Designing a nanobody against a Roadblock/LC7 domain-containing protein

The target is a Roadblock/LC7 domain-containing protein: MSSLDVALGDTLKTQGIGGAALLDAVTGLSYGELGDVSGSQDACDIADIARTRLHQAGAEGDLESVIVTTATRHLVTLQVERTGDPLLLCATVDRDRTNITWALRDLAQHADDLLR

The starting nanobody, numbered sequentially rather than by an antibody scheme, is: QVQLQESGGGLVQPGGSLRLSCAASGDVSSILNLGWYRQSPGKQRELVATIYSNGNAHHVYSVKGRFTISRENAKNAWYLQMNSLKPEDTGVYYCHAFDDDLNESWGQGTQVTVSS

Here is the predicted structure of the unmutated complex.
């Protein structure tokens, strides 16, 4: 079992997270995924649009996250910085089982653990 | 974990060609992607091209059509074929690997200078 599989499994142990995936931030290629990651296929494109539009508006700076909220879930995409091009950690969050502020904190911690 | 060593840099006139090589040793089968980055004087290191373990390749817009990343499976070697070189391609070129233990590895770099 790779370190990635273990890290994604640990992410799913957080209450309210139904699935998680690690994506290439440039191409959107999935390096691995567990659970329900419905909607994560678009995460790279959405993050790229957000980054580009913020830059064009003069709000340049590192994108941290994008949250797409539906009636039942949040699709959370975190940019994971490293020495090469960044990665994206994408997770589905059940709105009934946790709140977005808690989920973001937990996901950020998991992202930091991936880098170790 | 892998160790990477670049070679093939040098001085070339505008319009010329070079082929860079990246030799990998260690746990080469663990590599999820290998990329070429470059650092021009006074600028930050930037992605040039990436090849993934499934064989798909991505080239950034500024080099698309002029550079080609490739892999020679039998030799654990990756290449960057650089054609139609321009002065703005001058810089130190690094290979970078991302593995399934979520480690990044960098080579030491090879200088490419495009000048009359």
């Amino acid at each position: 079992m790779s370190s990635l599989d273990v890290a994604l499994g640990d992410t799913l142990k957080t209450q309210g997270i139904g699935g998680a995936a690690l994506l290439d931030a440039v191409t959107g290629l999935s390096y691995g995924e567990l659970g329900d990651v419905s909607g994560s296929q678009d995460a790279c494109d959405i993050a790229d649009i957000a980054r580009t539009r913020l830059h064009q508006a003069g709000a340049e700076g590192d994108l941290e996250s994008v949250i797409v909220t539906t009636a039942t879930r949040h699709l959370v995409t975190l940019q994971v910085e490293r020495t090469g091009d960044p990665l994206l950690l994408c997770a589905t969050v059940d709105r009934d089982r946790t709140n977005i502020t808690w989920a973001l904190r937990d996901l950020a911690q998991h992202a930091d653990d991936l880098l170790r | 974990q892998v160790q990477l060593q670049e070679s093939g840099g040098g001085l070339v006139q505008p319009g010329g060609s070079l082929r860079l090589s990246c030799a990998a040793s260690g746990d080469v089968s663990s590599i999820l992607n290998l990329g070429w980055y470059r650092q021009s004087p006074g600028k930050q290191r930037e992605l040039v091209a990436t090849i993934y373990s499934n064989g798909n390749a991505h080239h950034v817009y500024s080099v698309k059509g002029r550079f080609t990343i490739s892999r020679e499976n039998a030799k654990n070697a990756w290449y960057l074929q650089m054609n139609s070189l321009k002065p703005e391609d001058t810089g130190v070129y690094y290979c970078h690997a991302f593995d399934d233990d979520l480690n990044e590895s960098w080579g030491q770099g090879t200088q490419v200078t495009v000048s009359s």

Every structure here is computed, and every verdict on binding is inferred from those structures, with nothing measured.

True or false: is Asn33Asp + Phe98Leu predicted to make the binder grip less tightly? Its Asn33, in CDR1, hydrogen-bonds to target Tyr31, and its Phe98, in CDR3, rests against target Tyr31, Arg82 and Leu87. True: predicted binding is far weaker, and no reliable pose emerges. A new charge or a lost ring beside target Tyr31 could be responsible. The starting nanobody remains the working design.

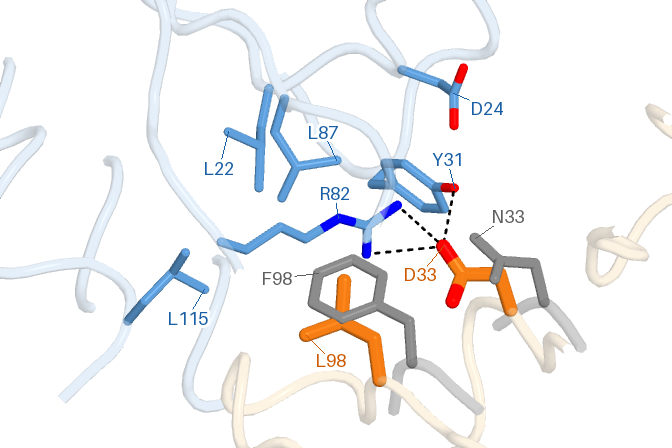
Asn33Asp + Phe98Leu near target Tyr31, Arg82 and Leu87, with old side chains gray, new ones orange and target residues blue. Here and below, any dashes link polar atoms that lie close in one sampled model; the text follows the consensus of the predictions, so the two can differ.

Is Tyr52His bad news for binding? This CDR2 tyrosine lies against target Asp24, Thr27, Leu29 and Tyr31, hydrogen-bonding to Asp24 and Thr27. Yes, the prediction is very bad news, and the binder cannot be placed with confidence. Histidine is probably too small and polar to cover this patch.

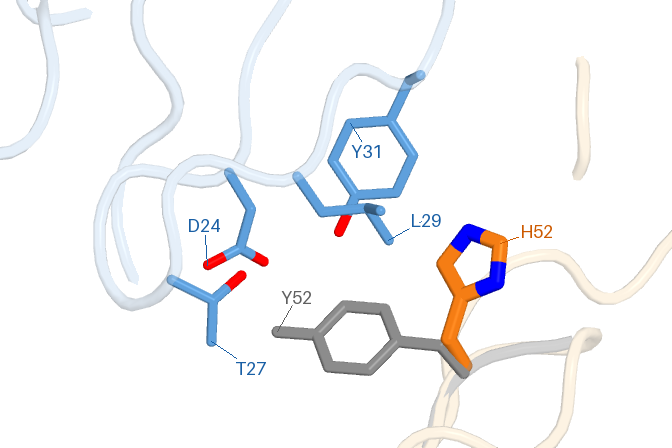
Tyr52His overlaid on the earlier pose, beside target Asp24, Thr27, Leu29 and Tyr31.

Could Phe98Tyr give a tighter predicted hold? It adds just a hydroxyl to the ring that meets target Tyr31, Arg82 and Leu87. No, the modelled hold is far looser, with no convincing complex. Perhaps this site lacks either room or a hydrogen-bond partner for the hydroxyl.

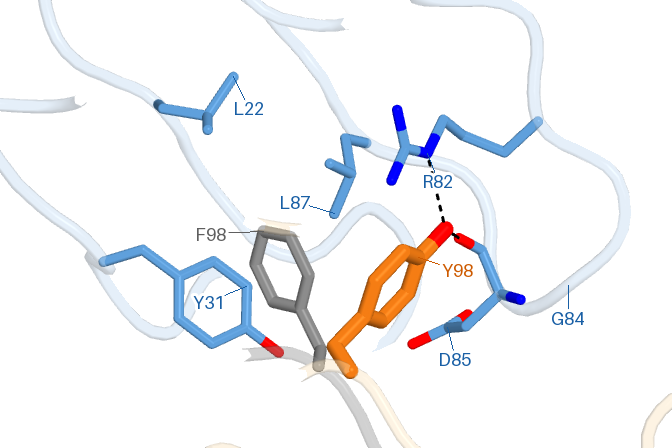
Phe98Tyr among target Leu22, Tyr31, Arg82 and Leu87.

Does Tyr52Phe + Asp100Ala leave modelled binding intact? Binder Tyr52 has those hydrogen bonds to target Asp24 and Thr27, while Asp100, in CDR3, only grazes target Ser2, Ser3 and Leu4. Yes, and predicted binding improves, so both replacements enter the working design. Phe52 keeps the ring's packing without the hydrogen bonds, and Ala100 bonds backbone to backbone with target Ser3 and Leu4. The hydroxyl looks dispensable, and alanine may let the loop settle closer, though neither replacement can claim the gain alone.

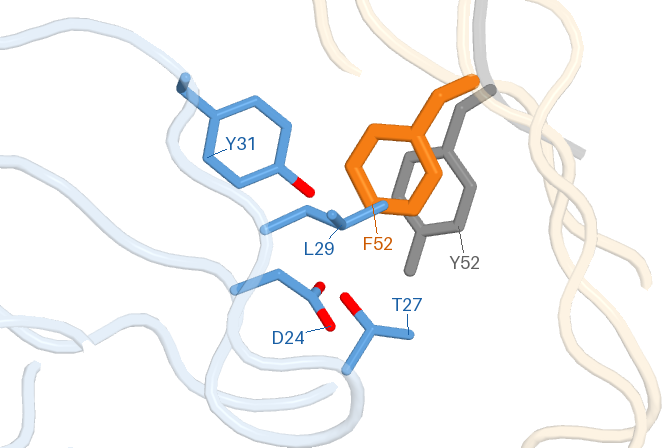
Tyr52Phe beside target Asp24, Thr27, Leu29 and Tyr31.

Is it true that the Asn56Gly + Leu102Phe design is predicted to bind less tightly than this new working design? Asn56, in CDR2, brushes target Leu29, and Leu102, in CDR3, nestles against the target's helical residues Ser3, Leu4 and Leu114. It is true: computed binding is much weaker. The pose changes, Gly56 has no consistent contact, and Phe102 lands on target Thr101 and Arg105. The ring may not fit where leucine sits.

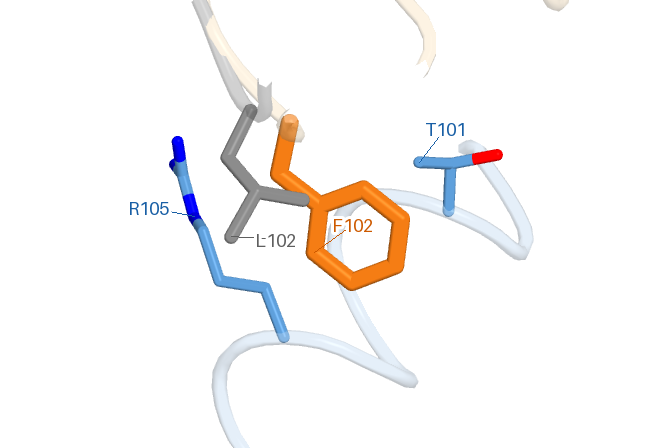
Leu102Phe near target Thr101 and Arg105, with the two binders overlaid.

May I ask whether Leu102Tyr spells trouble for binding? It replaces the same leucine against target Ser3, Leu4 and Leu114. Yes, serious trouble is predicted. Tyr102 also moves to target Thr101 and Arg105, while binder Asn33 stops packing against target Tyr31 and binder Phe52 leaves target Asp24 and Thr27. A bulky ring here seems to disturb distant contacts too.

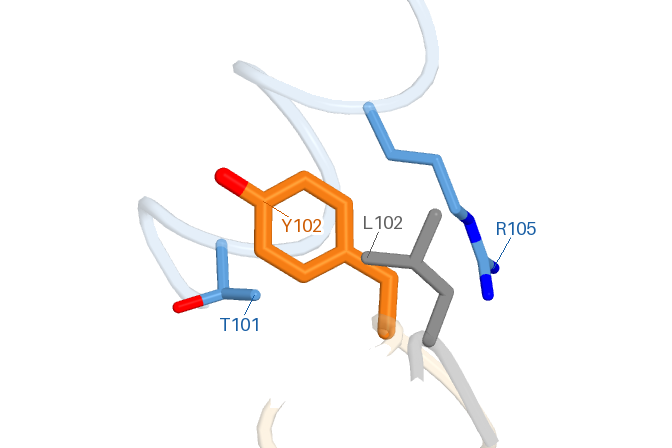
Leu102Tyr near target Thr101 and Arg105, with the two binders overlaid.

Might Glu104His tighten the modelled grip? Glu104, in CDR3, forms a salt bridge with target Arg82 and hydrogen-bonds to target Thr83 and the backbone of Thr83 and Gly84. No, the expected grip is far looser, and no pose is trustworthy. Histidine presumably cannot stand in for a carboxylate that both pairs with arginine and accepts hydrogen bonds from this loop.

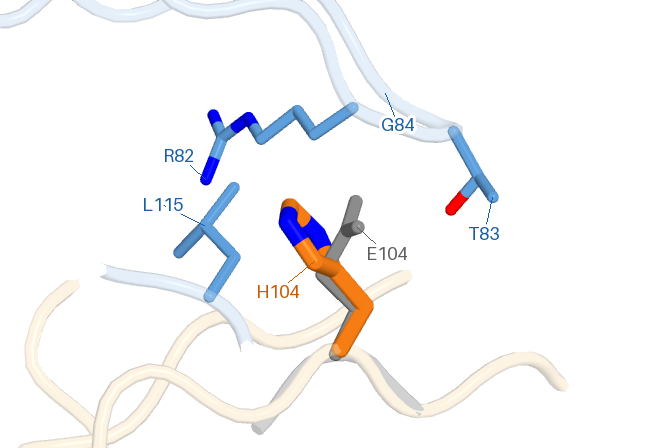
Glu104His overlaid on the earlier pose, by target Arg82, Thr83 and Gly84.

Is binding expected to survive Phe52His + Phe98Asp? In the working design, Phe52 covers target Asp24, Thr27, Leu29 and Tyr31, and Phe98 touches target Leu22, Tyr31 and Leu87. No, predicted binding is badly impaired, leaving the binder's position uncertain. Both rings flanking target Tyr31 give way to polar groups, which likely sacrifices hydrophobic packing.

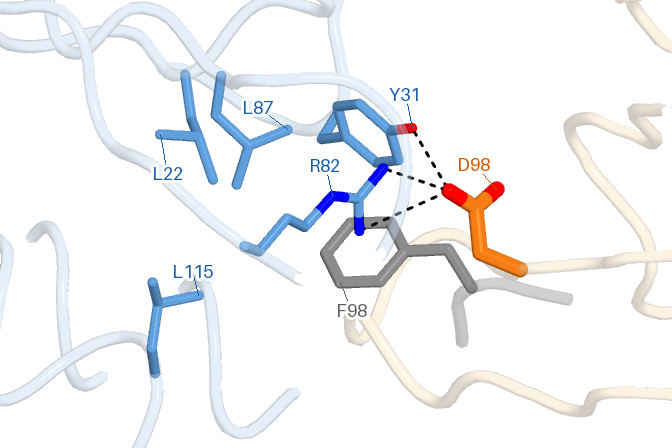
Phe98Asp among target Leu22, Tyr31 and Leu87.

True or false: does Ala100Asn + Asp101Glu weaken computed binding? Binder Ala100 bonds through its backbone to target Ser3 and Leu4, and binder Asp101 skims target Ser2 and Ser3. False: predicted binding is roughly equal, and the working design stays as it is. Asn100 touches target Ser2 and keeps the backbone bond to Ser3, while Glu101 hydrogen-bonds to that same Ser3. Backbone bonding needs no particular side chain, which may explain the tolerance.

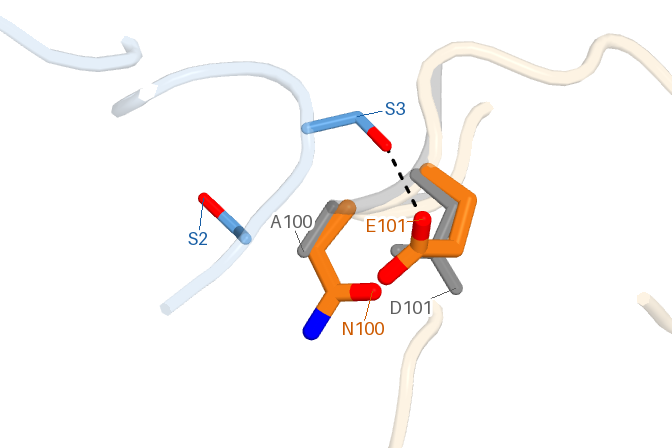
Ala100Asn + Asp101Glu beside target Ser2 and Ser3.

Would Asp101Tyr + Glu104Trp be bad news? Binder Asp101 hardly reaches target Ser2 and Ser3, whereas binder Glu104 engages the target loop from Arg82 to Gly84. Yes, the computed news is very bad, with no dependable pose. Losing the glutamate's salt bridge and hydrogen bonds is a plausible cause, although the tyrosine may contribute.

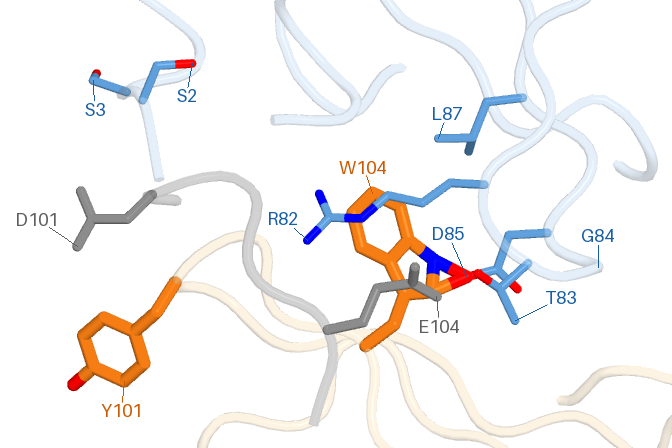
Asp101Tyr + Glu104Trp with target Ser2, Ser3, Arg82, Thr83 and Gly84.

Could Phe52Val give a firmer modelled hold? It trades the ring lying across target Asp24, Thr27, Leu29 and Tyr31 for a small branched group. No, the predicted hold is looser. Val52 reaches only target Leu29, suggesting that a nonpolar side chain also needs breadth to serve here.

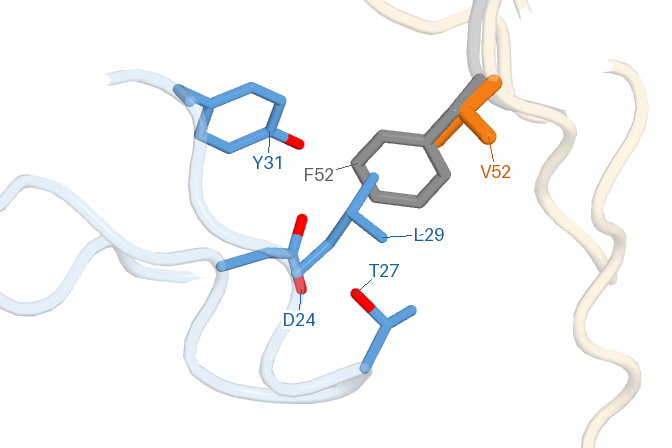
Phe52Val beside target Asp24, Thr27, Leu29 and Tyr31.

Does Phe52Lys leave predicted binding unharmed? Here a positive charge replaces the ring that touches target Asp24, Thr27, Leu29 and Tyr31. No, modelled binding suffers greatly, and no clear pose remains. Any attraction to the target's aspartate apparently fails to repay the loss of a flat, nonpolar surface.

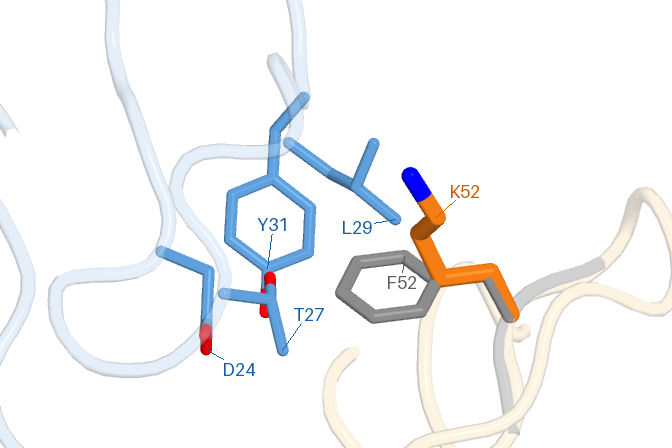
Phe52Lys overlaid on the earlier pose, beside target Asp24, Thr27, Leu29 and Tyr31.

Is it true that Leu32Val + Asp101Glu lowers the predicted affinity? Leu32, in CDR1, leans on target Tyr31, and binder Asp101 lightly touches target Ser2 and Ser3. True, this design is predicted to bind far less tightly, without a reliable pose. Since Asp101Glu is tolerated alongside Ala100Asn, suspicion falls on valine's shorter reach, but that replacement is not tested alone.

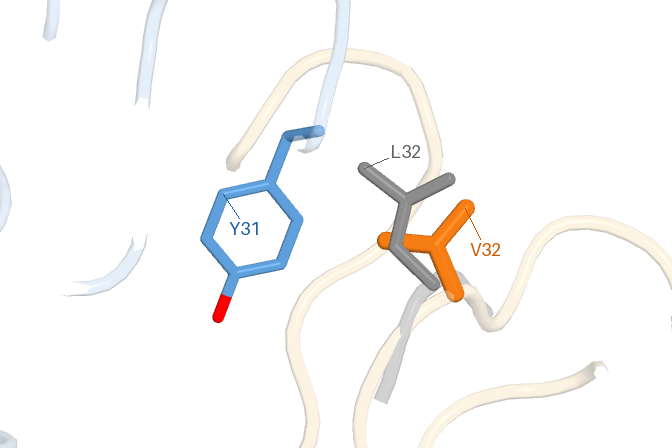
Leu32Val overlaid on the earlier pose, next to target Tyr31.

Should we expect bad news from His96Asn + Leu102Phe? His96, in CDR3, just grazes target Arg82 and Gly84, while binder Leu102 sits against target Ser3, Leu4 and Leu114. Yes, predicted binding is far worse, and the complex is too uncertain to read. A ring at binder position 102 is again suspect, though it comes with a second replacement.

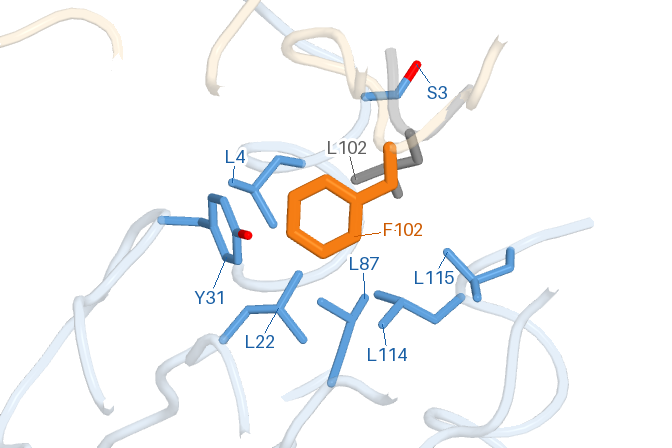
Leu102Phe overlaid on the earlier pose, among target Ser3, Leu4 and Leu114.

Could Leu102Phe by itself tighten the predicted hold that leucine has on target Ser3, Leu4 and Leu114? No, the computed hold is far looser. The binder adopts another pose, with Phe102 against target Thr101 and Arg105 and a backbone hydrogen bond to that arginine. This replacement alone is enough to do the damage, probably because the original site cannot accommodate a rigid ring.

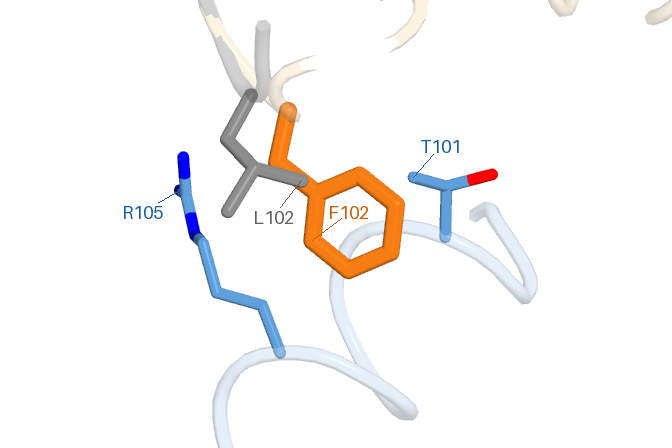
Leu102Phe by target Thr101 and Arg105, with the two binders superimposed.

Is modelled binding preserved with Phe52Tyr + Leu102Phe? This restores the hydroxyl on the ring beside target Asp24 and Thr27, and replaces the leucine against target Leu4 and Leu114. No, predicted binding is severely impaired. In a changed pose, Tyr52 meets target Ile100 and Phe102 meets target Thr101 and Arg105. The original tyrosine evidently cannot offset the ring at binder position 102.

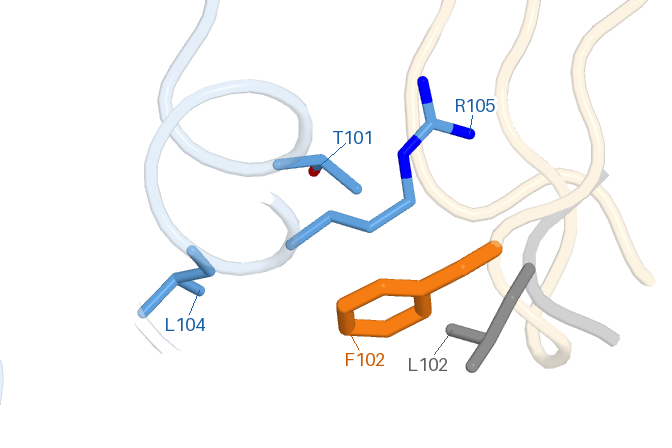
Leu102Phe by target Thr101, Leu104 and Arg105, with the two binders superimposed.

True or false: is Phe98Leu alone expected to loosen binding? The ring it removes touches target Leu22, Tyr31 and Leu87. True, and the predicted loss is large. Leu98 retains only target Tyr31, binder Leu102 leaves target Ser3 and Leu4 and picks up Leu22, and binder Asn33 loses its packing on target Tyr31. The smaller side chain may leave a gap that draws its neighbors out of place.

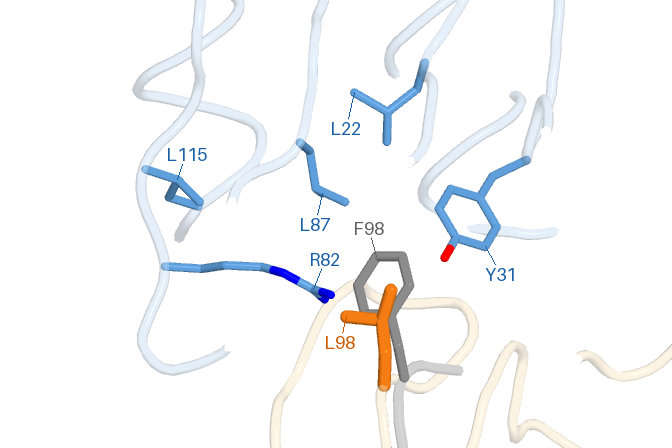
Phe98Leu among target Leu22, Tyr31 and Leu87.

May I ask whether Asn56Asp is bad news? This binder asparagine makes only glancing contact with target Leu29. No, the prediction is good news, and the replacement joins the working design. Asp56 still merely brushes target Leu29, while binder Phe52 loses target Asp24 and Thr27 and binder His58 loses target Val26. The contacts do not explain the gain.

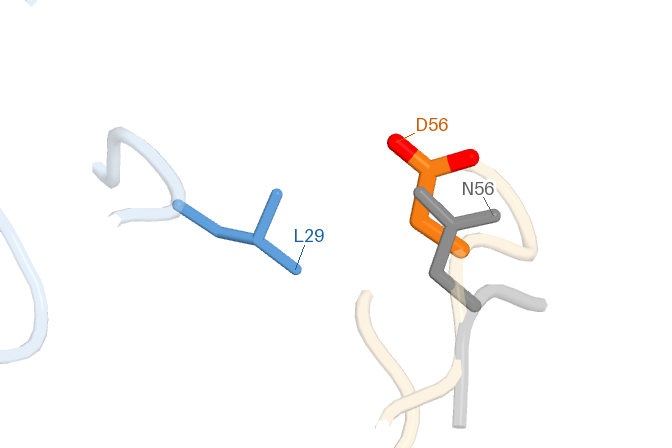
Asn56Asp beside target Leu29.

The best design overall carries Tyr52Phe + Asn56Asp + Asp100Ala, has a confidently modelled interface, and is predicted to bind far better than the start: QVQLQESGGGLVQPGGSLRLSCAASGDVSSILNLGWYRQSPGKQRELVATIFSNGDAHHVYSVKGRFTISRENAKNAWYLQMNSLKPEDTGVYYCHAFDADLNESWGQGTQVTVSS

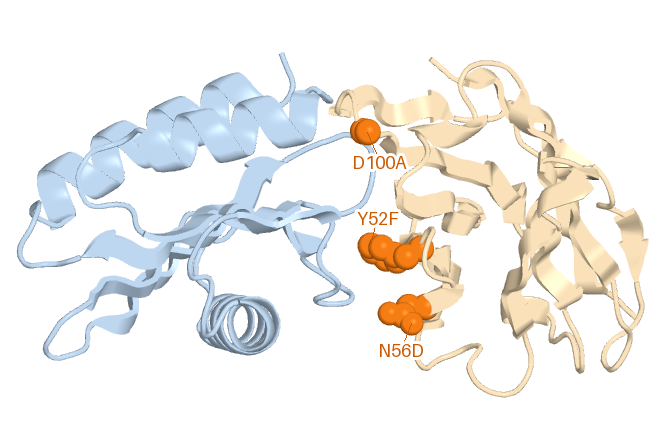
The final complex, with the target pale blue, the binder pale orange and side chains that differ from the start as orange spheres.

So what does this target want? The predictions favor nonpolar packing around target Tyr31 from binder Leu32, Phe52 and Phe98, with a hydrogen bond from binder Asn33. They favor leucine at binder position 102, against target Leu4 and Leu114, and glutamate at 104, facing the target loop from Arg82 to Gly84. The binder's framework residues Tyr37, Leu47 and Trp106 add contacts but go untested.

The predicted gains come with Phe52 and Ala100 together, and with Asp56 at the binder's edge of the interface. What the predictions advise against in the binder is a small or charged side chain at 52, histidine included, tyrosine or a smaller residue at 98, an aromatic ring at 102, and giving up the carboxylate at 104.